User: The target is deoxyuridine 5'-triphosphate nucleotidohydrolase from Porphyromonas gingivalis: MKIKIINRSHHPLPTYATSASAGMDLRASIEEPITLLPLERRLIPTGLFIELPVGYEAQIRPRSGLALRHGITLVNSPGTIDADYRGEIGIIMINLSNTPFTIADGERICQLVIARHEQAEWVLTDELADTERGAGGFGHTGKE

The starting design is a 64-residue minibinder: QKYEVYFDLDDEEERKELQEAAEEYRKAKENGEEPVDVDRFIFIDANGEKYTYDELYKKYFENQ

Modelled complex:
């Protein structure tokens, strides 16, 4: 699908690695390297702005390699980009390791995933259909 | 609460990166270094299945 994008960074637009890829890596767009001390969190700009079609969201996901190698993950903001958001895509990163981690300009810091979504319309009811799981986490229904 | 981290081993670049990270983690432990505390993370595959690091490693990397 086609999505409008403004790129105010000096880096190329994100691309899918393969035709089967669900996400695209986003790059940091920063003037100087940023060092995250243990437990420190920082907003990392991408220089990217997108216009999603109605009915779609963008999800920001941490890269598993950064988590395993460096203890780097994301704070949930923005974890979801709604179709009416027009601001810069900014990534709040956190260092969960006991060593400093330095983010360089152009470094791939997260994945962007475009996903279709639905909005719920509630139907108020007094009963729900039974399932094998039922209320699940507290036991089973019992059969005798 | 564990931090959720996604992975997709059908993505060859991501598979390679995660395999290299797993090998670095093993080498760090063998050398008495202090690797990242992997117990802080829960790993989620493309189907939404959740793995501890030990489960992920055992299923996908230990006998490769």
């Amino acid at each position: 699908m086609k999505i409008k994008i403004i790129n105010r960074s000096h880096h190329p637009l994100p691309t899918y690695a393969t035709s089967a890829s669900a996400g695209m890596d986003l790059r940091a767009s920063i003037e100087e390297p940023i060092t995250l001390l243990p437990l420190e969190r920082r907003l990392i700009p991408t220089g990217l702005f997108i216009e999603l079609p109605v009915g779609y969201e963008a999800q920001i996901r941490p890269r598993s390699g950064l988590a395993l190698r460096h203890g780097i993950t994301l704070v949930n903001s923005p974890g979801t980009i709604d179709a009416d958001y027009r601001g810069e895509i900014g990534i709040i990163m956190i260092n969960l390791s006991n060593t400093p981690f330095t983010i360089a300009d152009g470094e791939r810091i997260c994945q962007l995933v475009i996903a279709r979504h639905e909005q719920a319309e509630w139907v108020l009811t007094d009963e729900l259909a039974d399932t094998e799981r039922g209320a699940g986490g507290f036991g089973h229904t019992g059969k005798e | 609460q564990k931090y959720e981290v996604y992975f997709d081993l059908d993505d060859e670049e991501e598979r390679k990166e995660l395999q290299e990270a797993a090998e670095e983690y093993r080498k760090a432990k063998e050398n008495g270094e202090e690797p990242v505390d992997v117990d802080r993370f829960i790993f989620i595959d493309a189907n939404g299945e959740k793995y501890t690091y030990d489960e992920l490693y055992k299923k996908y990397f230990e006998n490769q």

How does it sit?

Model: Its first helix lies along the target's 64–70 helix, with binder glutamates pairing with target Arg63, Arg69 and Arg108. The binder's strands add Tyr3, Val5 and Phe41, which cover a patch including target Pro62, Ala67, Thr73 and Leu96. Every structure and binding outcome here is computed rather than measured.

User: What does the binder mutation Ala21Leu do?

Model: It is predicted to diminish binding. Ala21 nestles against target Leu68 and Arg69, whereas the mutant cannot be placed reliably. Leucine may be too large for that space.

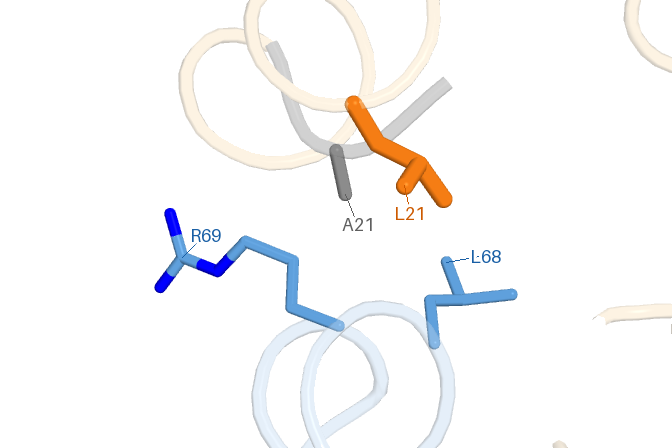
Ala21Leu beside target Leu68 and Arg69, with the old side chain gray, the new one orange and target residues blue. Here and below, any dashes link polar atoms that lie close in one sampled model; the text counts only contacts that most of the models share.

User: And Tyr3Leu, Phe7Gln and Glu17Arg together?

Model: Predicted binding diminishes, and the binder's position becomes uncertain. In the parent, the best design so far, Tyr3 rests on target Thr73 and Leu96, Phe7 grazes Ser64, and Glu17 forms a salt bridge with Arg63. Arginine at 17 could repel Arg63, but no single mutation can be blamed.

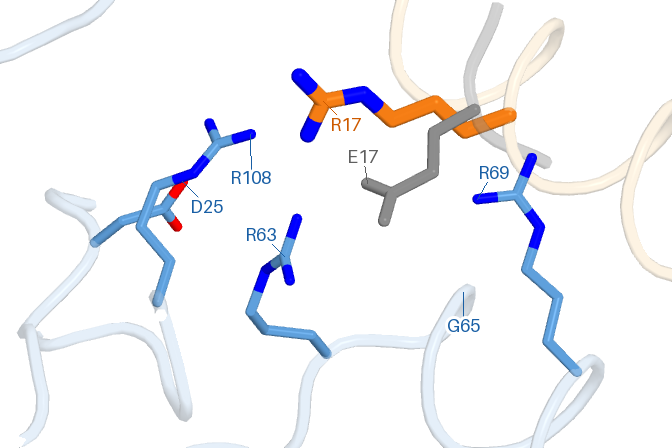
Glu17Arg overlaid on the parent's pose, near target Arg63, Gly65 and Arg108.

User: What about Val5Ile?

Model: This is predicted to boost binding greatly, so it becomes the parent. Like valine, isoleucine in this strand contacts target Pro62, Ser64 and Ala67, and its extra carbon probably fills the space better. The gain comes despite binder Arg40 losing its hydrogen bond to the backbone of target Leu96.

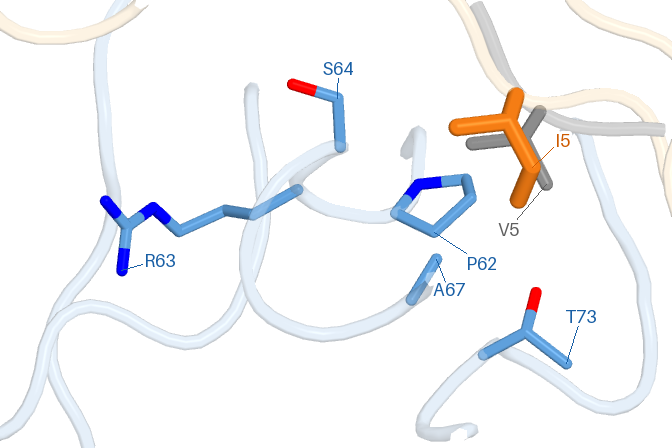
Val5Ile among target Pro62, Ser64 and Ala67.

User: Next door, Glu4Arg?

Model: Binding is predicted to diminish sharply. Glu4's backbone hydrogen bonds to target Ser77, while arginine only brushes Ser77 and Pro62. Added positive charge may be unwelcome near this arginine-rich site. The parent stays.

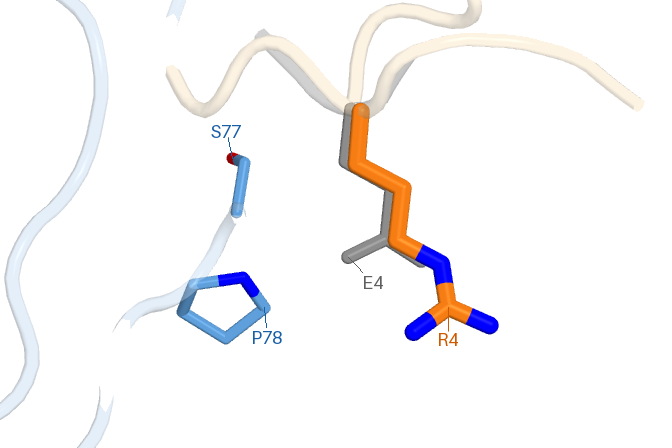
Glu4Arg near target Ser77 and Pro78.

User: How does Glu20Arg fare?

Model: It is predicted to diminish binding. A salt bridge from the first helix to target Arg69 gives way to neighboring positive charges, which presumably repel. Binder Glu4 also loses its bond to Ser77.

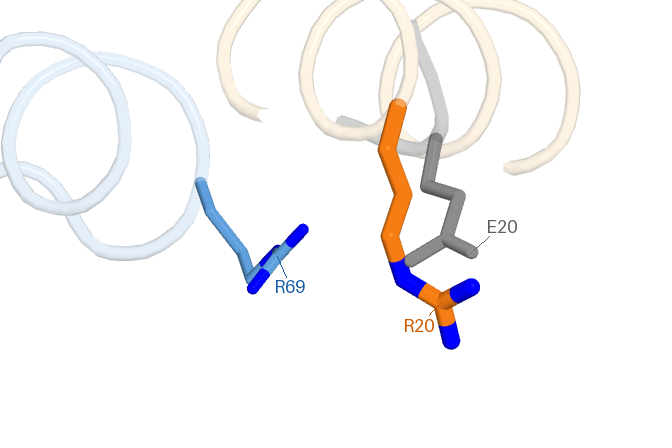
Glu20Arg beside target Arg69.

User: Suppose the step combines Glu4Leu, Glu30Lys and Pro35Thr.

Model: Predicted binding is essentially unchanged, and the parent stays. Leu4 keeps the backbone bond to target Ser77, so that bond does not require glutamate. Neither Lys30 nor Thr35 touches the target steadily. Binder Glu34 gains a hydrogen bond to Asn98 while Phe41 leaves Gly71 and Thr73, so effects may cancel.

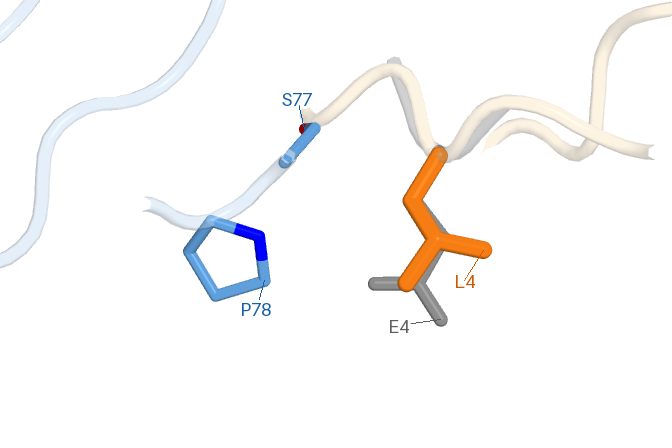
Glu4Leu near target Ser77 and Pro78.

User: What happens with Arg40Leu?

Model: Binding is expected to stay about level. This loop arginine only skims target Leu39 and Leu96. Leucine settles against Leu96, but that nonpolar contact does not earn it a place in the parent.

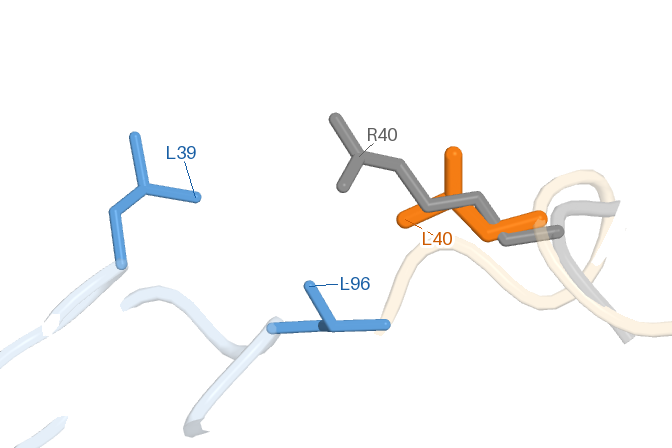
Arg40Leu beside target Leu39 and Leu96.

User: And Tyr6His, Arg40Met and Glu62Lys?

Model: Together they are predicted to boost binding, and all are carried forward. His6 leans on target Arg61 as tyrosine does, Met40 lies against Leu96, and Lys62 makes no steady contact. Binder Glu34 and Pro35 gain backbone hydrogen bonds to Asn98, although the Glu4–Ser77, Leu18–Leu68 and Phe41–Thr73 contacts go. The step cannot show which mutation helps.

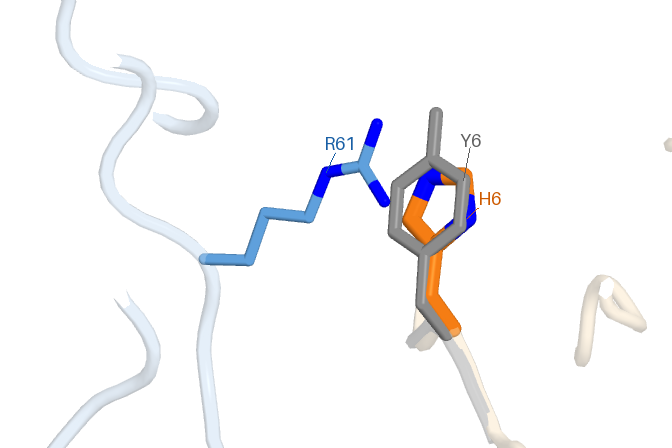
Tyr6His beside target Arg61.

User: What of Tyr3His, Glu24Gln and Tyr53Ala?

Model: The set is predicted to diminish binding severely. His3 still meets target Thr73 and Leu96, Gln24 trades a salt bridge with Arg69 for a hydrogen bond, and Ala53, in the second helix, hardly reaches Leu68, which tyrosine covers. Binder Leu18 and Tyr25 pick up contact with Leu68, and Glu17 pairs with Arg108, evidently without compensating. Lost aromatic surface and lost charge are both plausible causes.

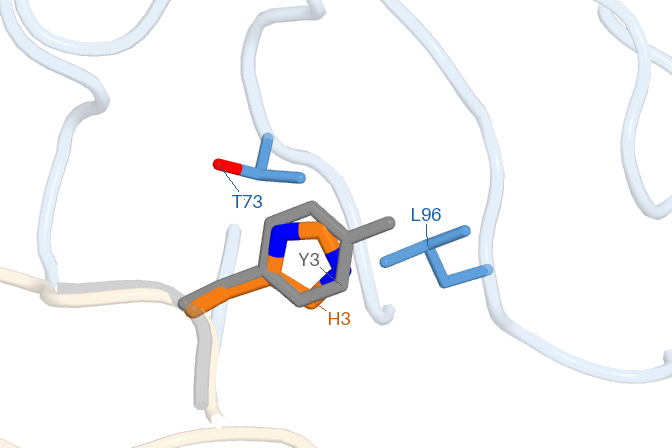
Tyr3His beside target Thr73 and Leu96.

User: What does Pro35Thr do alone?

Model: On this parent it is predicted to boost binding, and it is kept. Threonine preserves the loop's backbone bond to target Asn98 and also fits against Asn98 and Thr99, though binder Glu34 loses its own bond. In the earlier combination Thr35 has no steady contact, so its value may depend on how the loop sits.

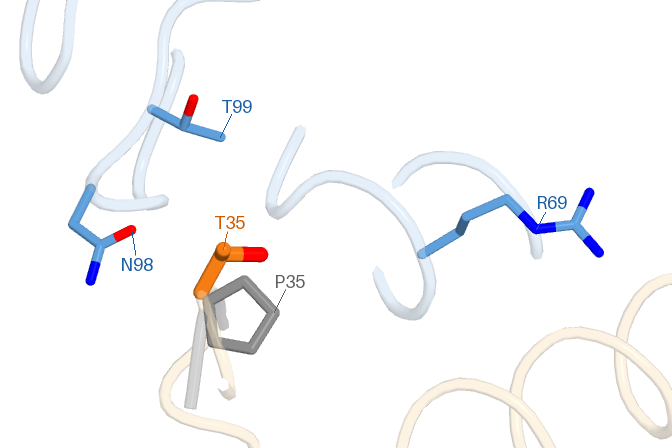
Pro35Thr near target Asn98 and Thr99.

User: Back in the first helix, Leu18Thr?

Model: A large drop in binding is predicted. Leucine lies against target Ser64, and threonine hydrogen bonds to it instead. Binder Glu14 loses its bond to Ser64, and Thr35 loses its Asn98 bond and Thr99 contact, while Asp11 reaches Ser21 and Phe43 reaches Leu68. Leucine's nonpolar bulk may hold the arrangement in place.

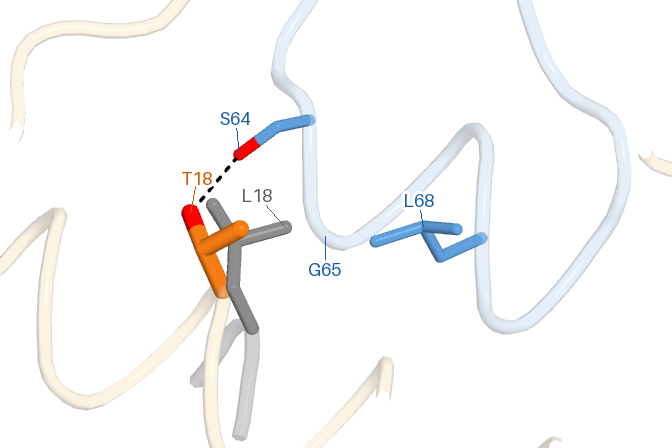
Leu18Thr near target Ser64, Gly65 and Leu68.

User: How about Glu14Thr, Thr35Gln and Met40Phe?

Model: This combination is predicted to diminish binding. Thr14 loses glutamate's hydrogen bond to target Ser64. Gln35 keeps the backbone bond and the Thr99 contact but no longer nestles against Asn98, while Phe40 still meets Leu96. Binder Glu13 also comes near the like-charged target Asp25. Their separate effects are unresolved.

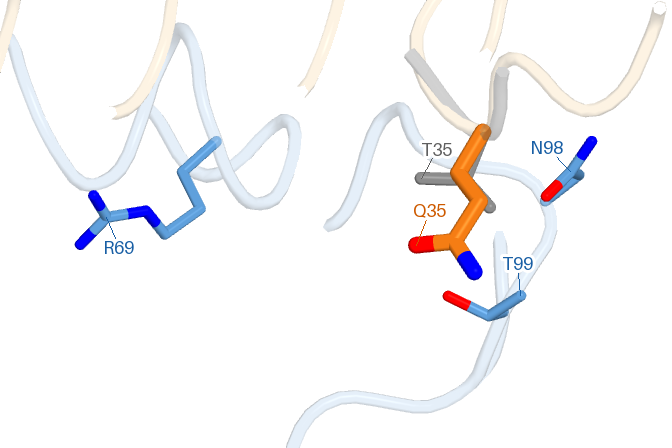
Thr35Gln near target Asn98 and Thr99.

User: What if His6Tyr restores the original residue?

Model: Predicted binding hardly moves, so histidine stays. Either ring rests against target Arg61, which suggests that histidine is not the source of the earlier combined gain.

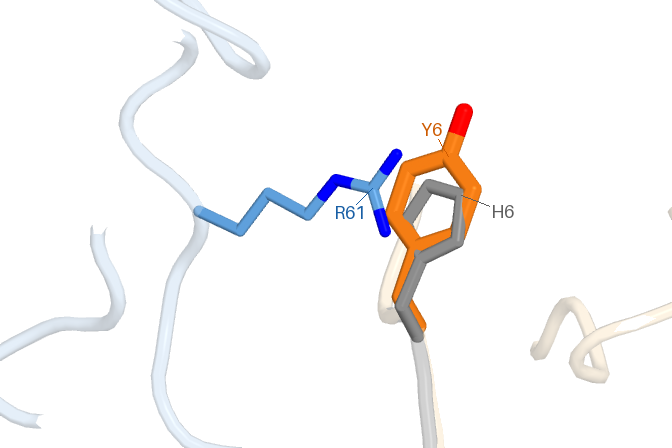
His6Tyr beside target Arg61.

User: And Glu20Gln?

Model: No appreciable change in binding is predicted, and glutamate stays. Glutamine replaces the salt bridge with a hydrogen bond and close contact to target Arg69. Taken with Glu20Arg, this suggests that the position can spare its negative charge but tolerates a positive one poorly.

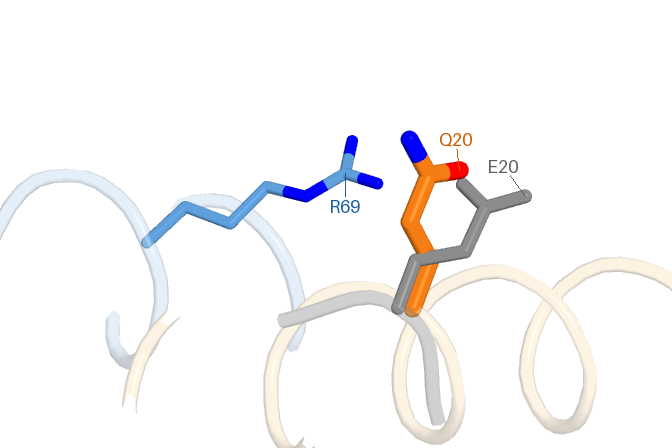
Glu20Gln beside target Arg69.

User: What does Thr35Phe do?

Model: It is predicted to diminish binding markedly. The backbone bond to target Asn98 survives, but the ring lies against Arg69, abandoning threonine's fit with Asn98 and Thr99. A compact side chain seems to suit this loop better.

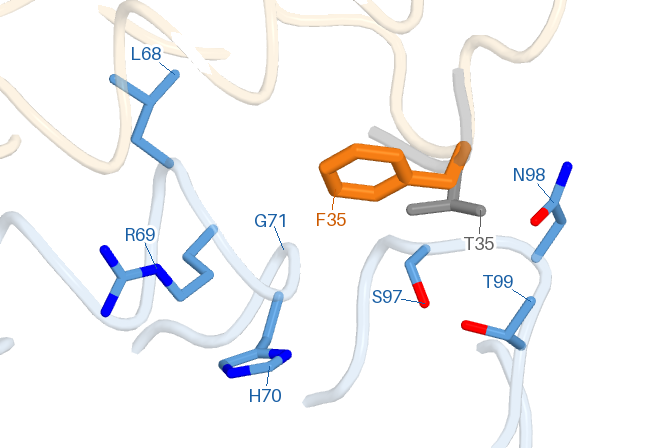
Thr35Phe near target Arg69, Asn98 and Thr99.

User: And Glu14Ser?

Model: Binding is predicted to diminish, even though binder Leu18 regains contact with target Leu68. Glutamate hydrogen bonds to Ser64, while serine makes no steady contact. Like threonine, it is probably too short.

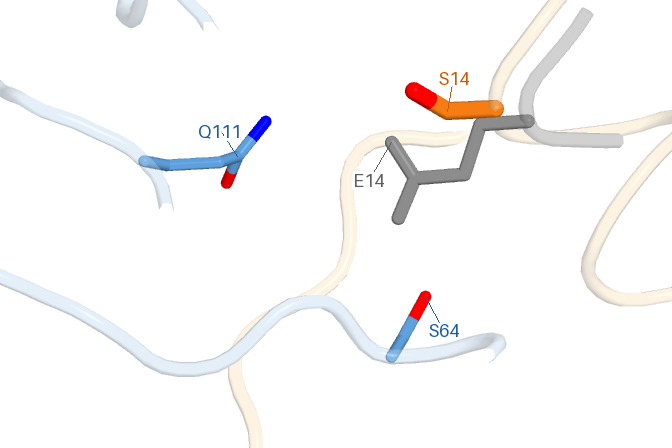
Glu14Ser near target Ser64 and Gln111.

User: Which design comes out best?

Model: The one carrying Val5Ile, Tyr6His, Pro35Thr, Arg40Met and Glu62Lys. It is predicted to bind far better than the start, with a confidently modelled interface.

Its sequence is: QKYEIHFDLDDEEERKELQEAAEEYRKAKENGEETVDVDMFIFIDANGEKYTYDELYKKYFKNQ

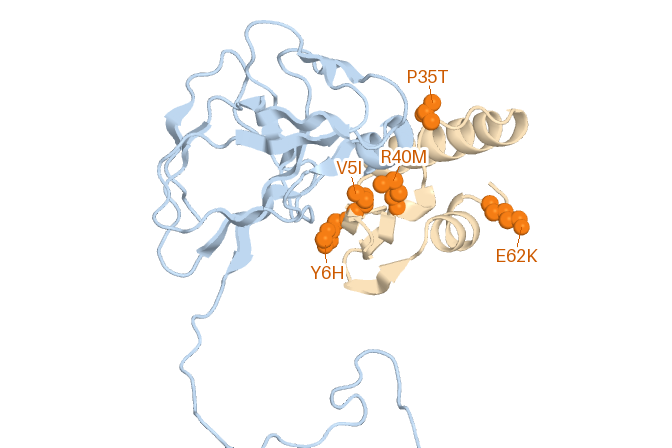
The final complex, with the target pale blue, the binder pale orange and side chains that differ from the start as orange spheres.

User: So what does this target want from a binder?

Model: The predictions favor closely fitted nonpolar side chains: Ile5 against target Pro62, Ser64 and Ala67, Leu18 against Ser64, and a small Ala21 against Leu68. Binder Tyr3, Phe41 and Tyr53 supply aromatic cover for target Thr73, Leu96 and Leu68, though none is tested alone. Position 6 accepts histidine or tyrosine, and leucine, methionine or phenylalanine at 40 can reach Leu96.

Among polar contacts, they favor Glu14 reaching target Ser64 and a compact Thr35 beside Asn98 and Thr99. Binder glutamates 13, 17, 20 and 24 complement the target's arginines, with glutamine acceptable at 20. The changes they disfavor are arginine at 4 or 20, leucine at 21, a bulky ring at 35, and short polar side chains at 14 or 18.